# Fitting a minibinder to a Rhizobacter ankyrin repeat protein

How does a small helical protein hold on to a surface where charged side chains sit among aromatic rings? Covering a ring can pay well, but burying a charge without a partner is costly. That was the problem posed by our target, an ankyrin repeat-containing protein from an unclassified Rhizobacter.

The target sequence, possibly one domain of the protein: MPSIESWGDLLRDRSEADVISFIRQQPELVNVPDAVLSEYALEQAVFFEMRELVQVLLDLGANPDQLNDQGCLALHTAIELFERSPKVALQLVDVLLARGADLEARGYPDFTALHRACAVNAIPIAMMLIERGASLTAAAEAWVDGGRTPLDVAWTHRYQELASLLQSRGAKSVDDLPTP

The starting binder, 70 residues long: MEKFEEKFEIYLEVFEDFPDFKNYFLKWVAKYVQYHVAKNGSVSKEDLAKIYLDEMDRNDFIFEFLKKKR

In silico complex, binder last:
């Protein structure tokens, strides 16, 4: 069985070029979770902003929708980068979606990508997701009574400009949705 | 006001009752520590405290809900 101890340590300790050479020589590792944290190479490459490595992993068959044991997705990690590196975040979100990442895949706490973008006030990413057809009414956090829509998340954080843009596109609070 | 220690002790209580949240939270802290070490060569106590505070801020809505649910 192919194995790897830690993707995070590998990416921390070696240059992007060295990691690319490593994975090209061992492509069977591309979808193997590491032993220490059950992380996957693609999501870790996104977190470390290793843009070329992300492309190489996808070329080698990395699953862009791979969910780890703690509910982390590469697409959602790319969105989280907006706080630190907004241009890289936009580039990586675009790459992942172009390579087949599921726009509606759920990560912890039952968030879609649009919920995630609202949680970090990533207006350009939220607009990109909406243009790609992201659900404006998906309810997240099913353990909350009725759940929360992306608009609800934006309101909870008091991101007024984002909330207004969402409403202009037809987004609604969970309280304004029809009951079945 | 210095509310870190008070908030962190409540986080520890929430972690006891909600291990999925604990695992998610600590996994992200570990990621940010790894990134910080990659960029700066080391991580100080002050850096670590900031990493924890930032992660608490990101999860405030989950934390407040779980705190009430206890």
């Amino acid at each position: 069985m192919p194995s790897i101890e830690s993707w995070g340590d590998l990416l921390r300790d070696r240059s992007e070029a060295d990691v690319i050479s490593f994975i090209r020589q061992q492509p069977e590792l591309v979808n193997v979770p590491d032993a220490v944290l059950s992380e996957y190479a693609l999501e870790q490459a996104v977190f470390f902003e290793m843009r070329e490595l992300v492309q190489v992993l996808l070329d080698l068959g990395a699953n862009p929708d791979q969910l780890n044991d703690q509910g982390c997705l590469a697409l959602h990690t790319a969105i989280e980068l907006f706080e630190r590196s907004p241009k890289v975040a936009l580039q990586l979100v675009d790459v992942l979606l172009a390579r087949g990442a599921d726009l509606e895949a759920r990560g912890y706490p039952d968030f879609t990508a649009l919920h995630r973008a609202c949680a970090v006030n990533a207006i350009p990413i939220a607009m990109m997701l909406i243009e790609r057809g992201a659900s404006l009414t998906a309810a997240a956090e099913a353990w909350v009574d009725g759940g929360r829509t992306p608009l609800d998340v934006a309101w909870t954080h008091r991101y007024q400009e984002l909330a207004s843009l969402l409403q202009s596109r037809g987004a609604k609070s969970v309280d304004d949705l029809p009951t079945p | 006001m210095e509310k870190f220690e008070e908030k962190f002790e409540i986080y520890l209580e929430v972690f006891e009752d909600f291990p999925d949240f604990k695992n998610y939270f600590l996994k992200w802290v570990a990621k940010y520590v790894q990134y910080h070490v990659a960029k700066n060569g080391s991580v100080s106590k002050e850096d670590l405290a900031k990493i924890y505070l930032d992660e608490m801020d990101r999860n405030d809505f989950i934390f407040e809900f779980l705190k009430k649910k206890r």

Every structure and binding effect I describe was predicted by a model, and none should be taken as an experimental finding. In each round, a script mutated the best design so far, the incumbent, and the variant was compared with it.

## The binder's second and third helices

Round 1 was Y24R, in helix 2. The starting binder had no reliable placement on the target, so the tyrosine had no contacts we could name. When binding was examined, the prediction was a loss relative to the incumbent. The variant could not be placed reliably either, which left no contacts to explain the result.

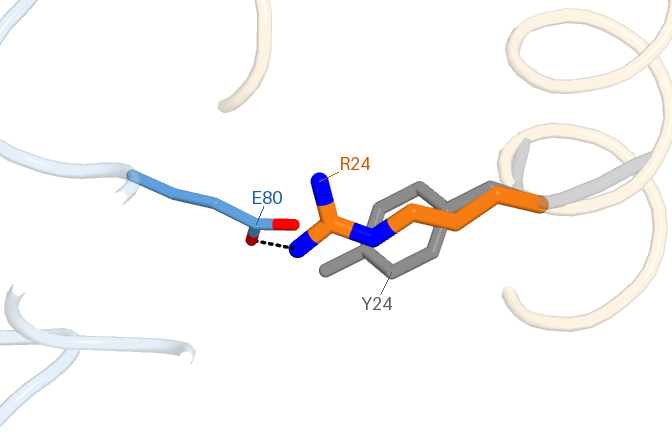
Y24R near target E80, in an overlay with the old side chain gray, the new one orange and target residues blue. Only one of the repeated predictions is pictured each time, with dashes for its possible hydrogen bonds; the text counts only contacts that most of the models share.

Round 2 tried Q34E, further along that helix, where the glutamine's partners were likewise unknown. In predicted binding, the advantage went to the incumbent. The amide had become an acid, but with the docking still uncertain, I could not tie the loss to any particular repulsion.

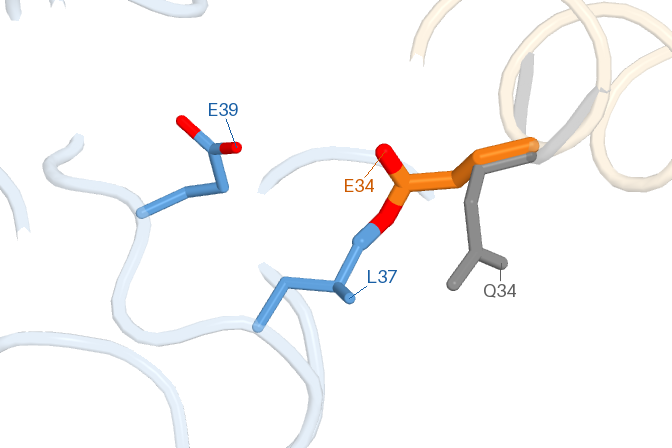
Q34E in an overlay with target L37 and E39.

Round 3 returned to the unplaced tyrosine with Y24Q. With this mutation, the binder was predicted to bind less tightly, and its position remained unresolved. Since both a charged and a neutral replacement had lost, the tyrosine itself perhaps had something to offer.

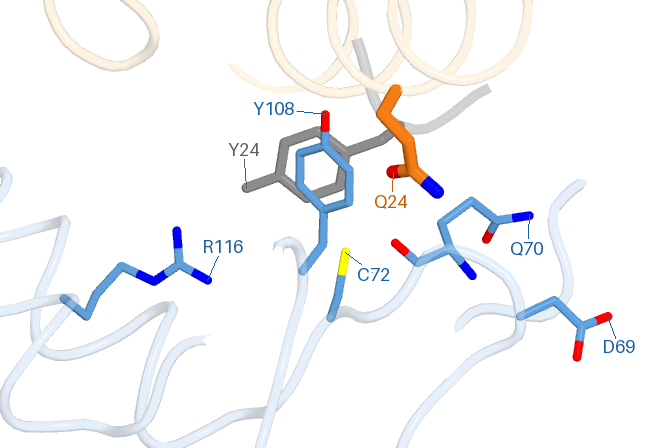
Y24Q with target Q70, C72, Y108 and R116.

Round 4 combined K31Q+I62E, in helices 2 and 3, again at residues without known partners. The variant was predicted to gain a great deal of affinity, and it became the incumbent. Now we had a credible complex. Binder Q31 lay against target F47, while binder E62 met target P109 and W143 and formed a salt bridge with R148. A neutral amide may have been easier to bury than lysine, and glutamate could answer an arginine as isoleucine could not. Because the mutations arrived together, neither could claim the credit alone.

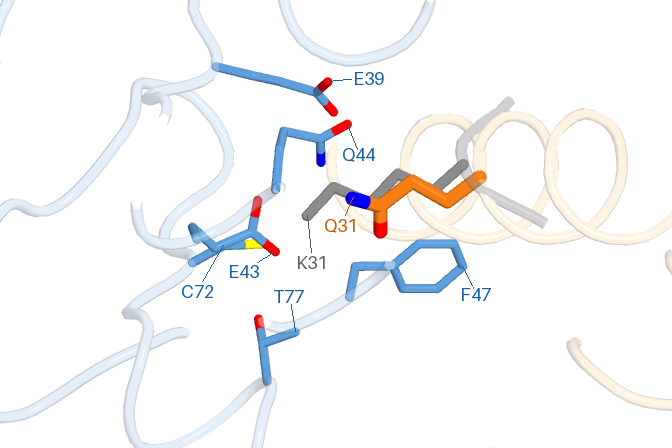
K31Q with target E39, E43, Q44 and F47.

## Around target W143, R12 and Y108

Round 5 made F65W+K69F in helix 3. Binder F65 had rested against target V144 and R148, and binder K69 had lain along target W143 and hydrogen-bonded to its backbone. On binding, the computed result was a large loss, and the complex became uncertain. Phenylalanine could not supply the lysine's hydrogen bond, and tryptophan may have been too bulky, but the effects could not be separated.

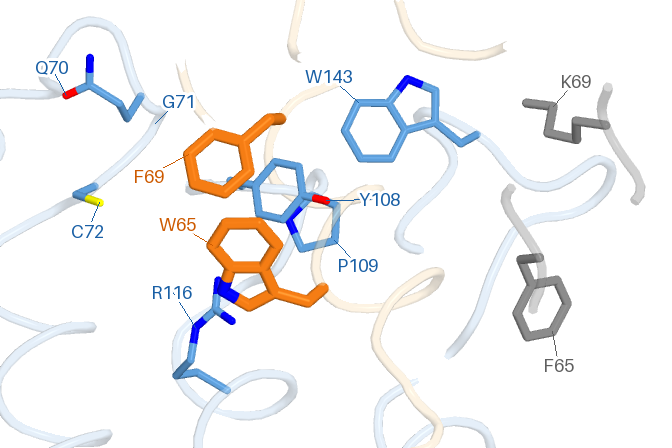
F65W+K69F in an overlay with target Y108, P109 and W143.

Round 6 was A38W, at a helix 2 alanine that touched target R12. Set against the incumbent, this variant was at a large predicted disadvantage in binding, with no dependable placement. Tryptophan often stacks well on arginine, but a spot reached by a methyl group may have had no room for it.

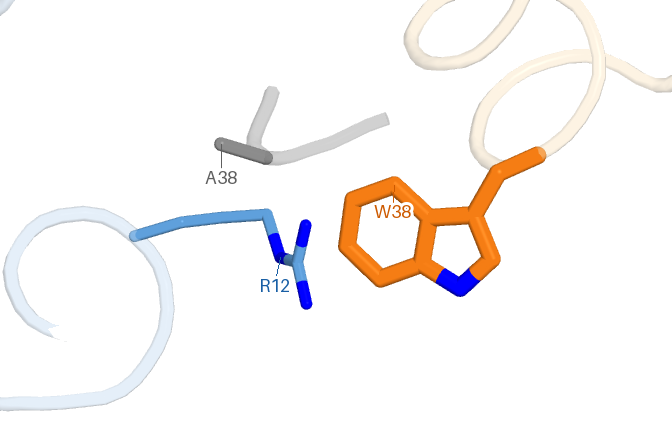
A38W in an overlay with target R12.

Round 7 paired Y24L+F65I. Binder Y24 had contacted target C72 and Y108 and hydrogen-bonded to R116, while binder F65 had met target V144 and R148. With these mutations, the modelled binder held far less tightly and lost its defined position. Both flat rings had given way to branched aliphatic groups, and the tyrosine's hydroxyl had gone too. Either substitution might have been responsible.

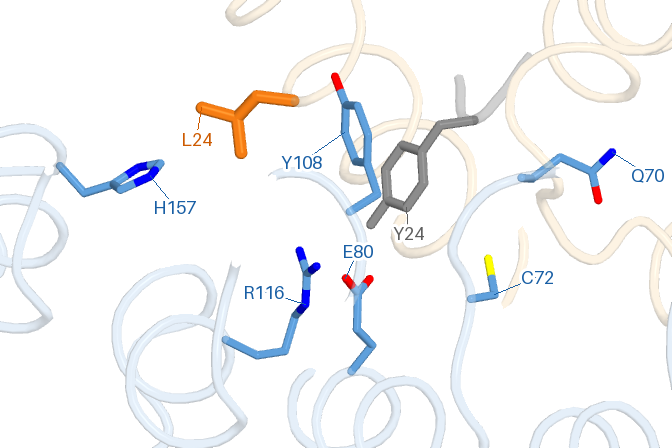
Y24L in an overlay with target C72, E80, Y108 and R116.

Round 8 put A38R at the alanine beside target R12. This variant was expected to lose much of its affinity, and it could not be docked convincingly. Like charges may have repelled, but tryptophan had also lost here, so crowding was the simpler inference for both.

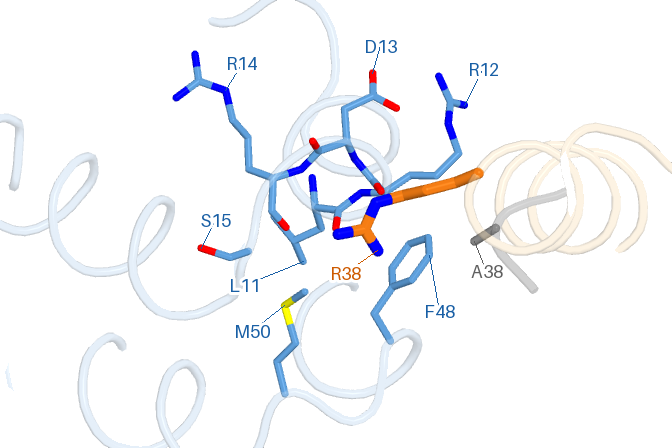
A38R in an overlay with target R12, D13, R14 and F48.

## The middle of the interface

Round 9 tested Q31H, at the binder glutamine lying against target F47. The binding prediction came back as a large loss relative to the incumbent, and no trustworthy complex emerged. Histidine is polar too, but its rigid ring probably could not follow the path of a flexible glutamine.

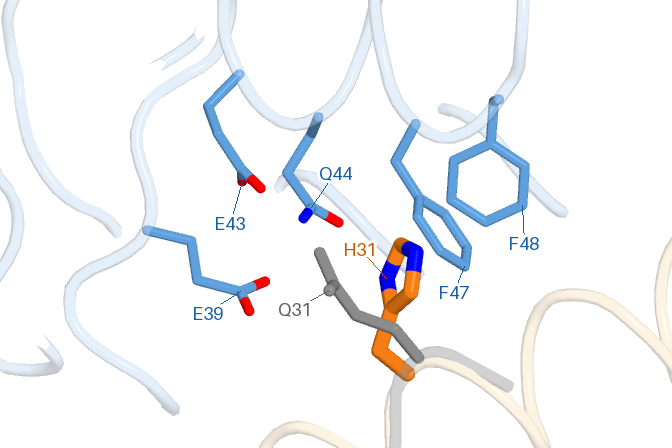
Q31H in an overlay with target E43, Q44, F47 and F48.

Round 10 was F21V, at a helix 2 phenylalanine that leaned on target Y108. Predicted binding favored the incumbent by a wide margin, and the variant's placement was doubtful. Valine likely could not replace the ring-to-ring contact, and its branching close to the backbone also suits a helix poorly.

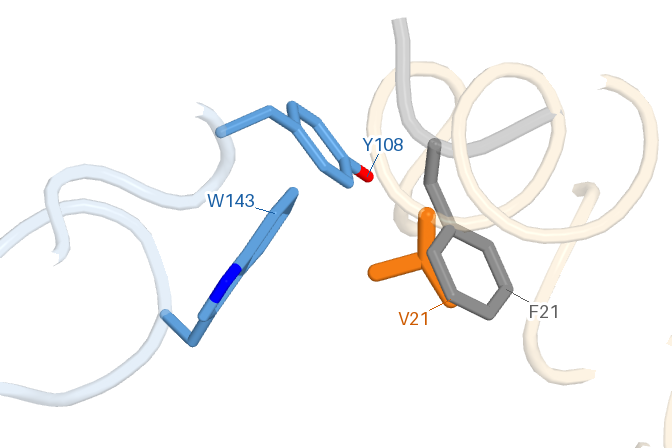
F21V with target Y108 and W143.

Round 11 brought K27Y+Q34N. Binder K27 had touched target E39, Q70 and C72, forming salt bridges with E39 and E43. Binder Q34 had met target G8 and hydrogen-bonded to D9. With this pair, the binder was predicted to bind far less tightly, and its orientation became unclear. Removing a positive charge beside acids was a plausible cause, but so was shortening the amide's reach.

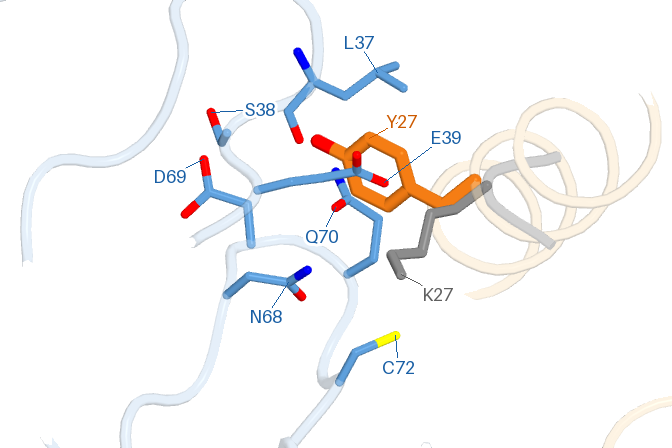
K27Y in an overlay with target E39, N68, Q70 and C72.

Round 12 made Y24F+Q34D, at the binder residues that hydrogen-bonded to target R116 and D9, respectively. The variant was computed to give up a great deal of affinity, again without a settled complex. Phenylalanine kept the ring but lacked the hydroxyl, while aspartate would have brought an acid near target D9. I could not assign the loss to either one.

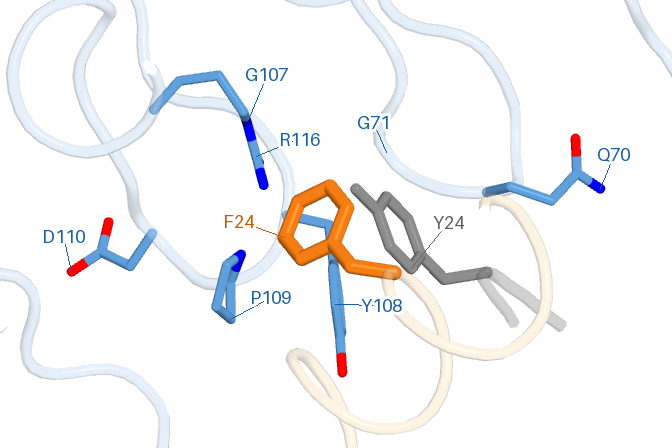
Y24F in an overlay with target Q70, Y108, P109 and R116.

## Beside target H157, F47 and Y108

Round 13 was F61L, in helix 3, where the phenylalanine had touched target R148, T156 and H157. Here the predicted result for binding was a gain, and the variant became the incumbent. Leucine kept T156 and H157 but no longer met R148. Elsewhere, binder D20 reached target Y108 and binder Q31 hydrogen-bonded to target Q44, while binder K27 lost its close packing with target E39. The smaller hydrophobic side chain may have let the helices settle more comfortably.

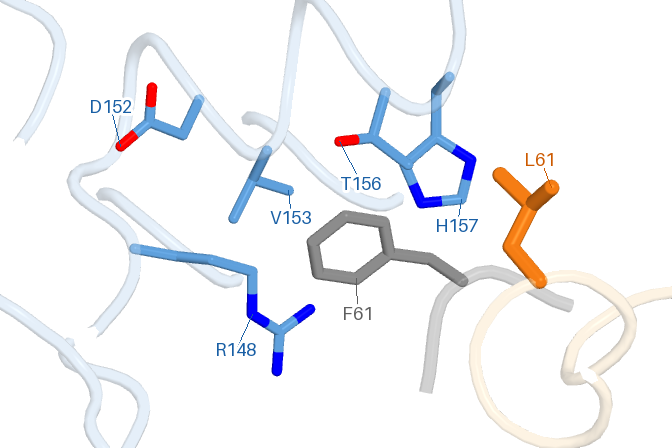
F61L with target R148, T156 and H157.

Round 14 tried Y32N, at a helix 2 tyrosine resting against target F47. In predicted binding, the advantage went to the variant, which took over as incumbent. The asparagine only grazed target F47 and R84, so its own contacts hardly explained the gain. Around it, binder Y35 reached target F48, binder K27 regained its packing with target E39, and binder R58 moved its salt bridge from target E83 to E80. Binder W28 lost target T77, and binder E62 no longer lay closely against target W143. Removing the ring may have allowed its neighbors to fit better overall.

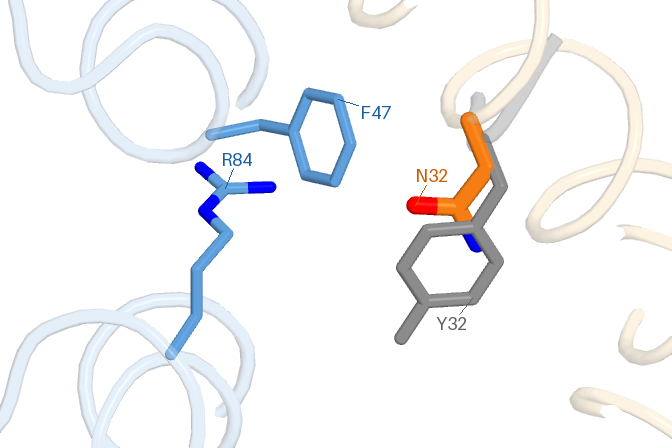
Y32N with target F47 and R84.

Round 15 made F21L, at the binder ring against target Y108. With this mutation, the modelled binder bound far less tightly. Yet leucine still touched target Y108, hydrogen-bonded to it through the backbone and reached W143, while binder L61 exchanged target T156 for R158. Those contacts did not explain so large a loss. Taken with valine, the result suggested that this position needed an aromatic face.

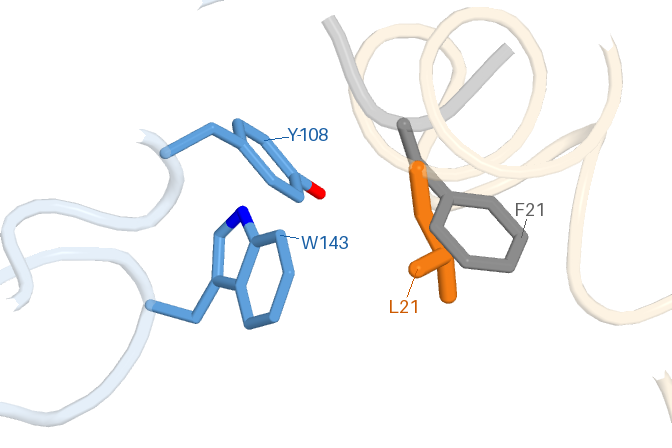
F21L with target Y108 and W143.

## The interface as a whole

The best design was the round 14 incumbent, carrying K31Q+Y32N+F61L+I62E. Its interface was modelled with confidence, and its predicted binding was far better than that of the start.

Its sequence: MEKFEEKFEIYLEVFEDFPDFKNYFLKWVAQNVQYHVAKNGSVSKEDLAKIYLDEMDRNDLEFEFLKKKR

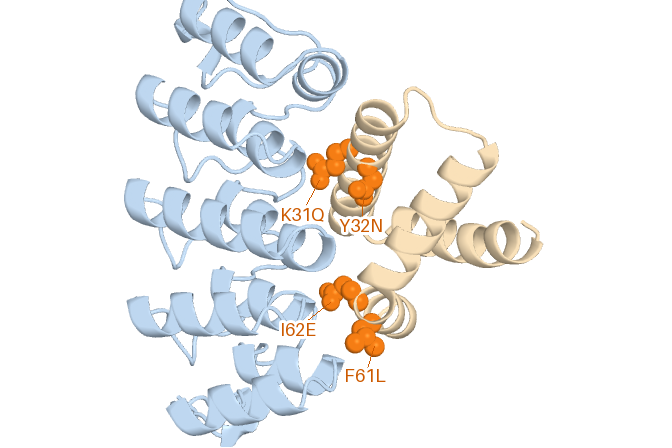
The final complex, with the target pale blue, the binder pale orange and the side chains that differ from the start as orange spheres.

So what did this target want? Along binder helix 2, the predictions favored phenylalanine at 21 against target Y108, and tyrosine at 24, hydrogen-bonding to target E80 and R116. Binder W28, Q31 and Y35 gathered around target F47, with the glutamine also bonding to target Q44. Position 32 did better with asparagine than tyrosine, and position 38, beside target R12, preferred alanine to the large residues tried.

The favored design also matched the target's polar groups: binder K27 with target E39 and E43, binder Q34 with target D9, binder R58 with target E80, and binder E62 with target R148. On helix 3, leucine at 61 suited target T156 and H157, while binder F65, L66 and K69 joined the loop residue F18 around target W143. Several of these residues were changed only in pairs or never, so their individual importance remained open.

The predictions argued against aliphatic replacements at binder position 21, histidine at 31, bulk at 38, and giving up Y24 or Q34. They favored keeping the rings that met target Y108, pairing the charges, and using less bulk at binder positions 32 and 61.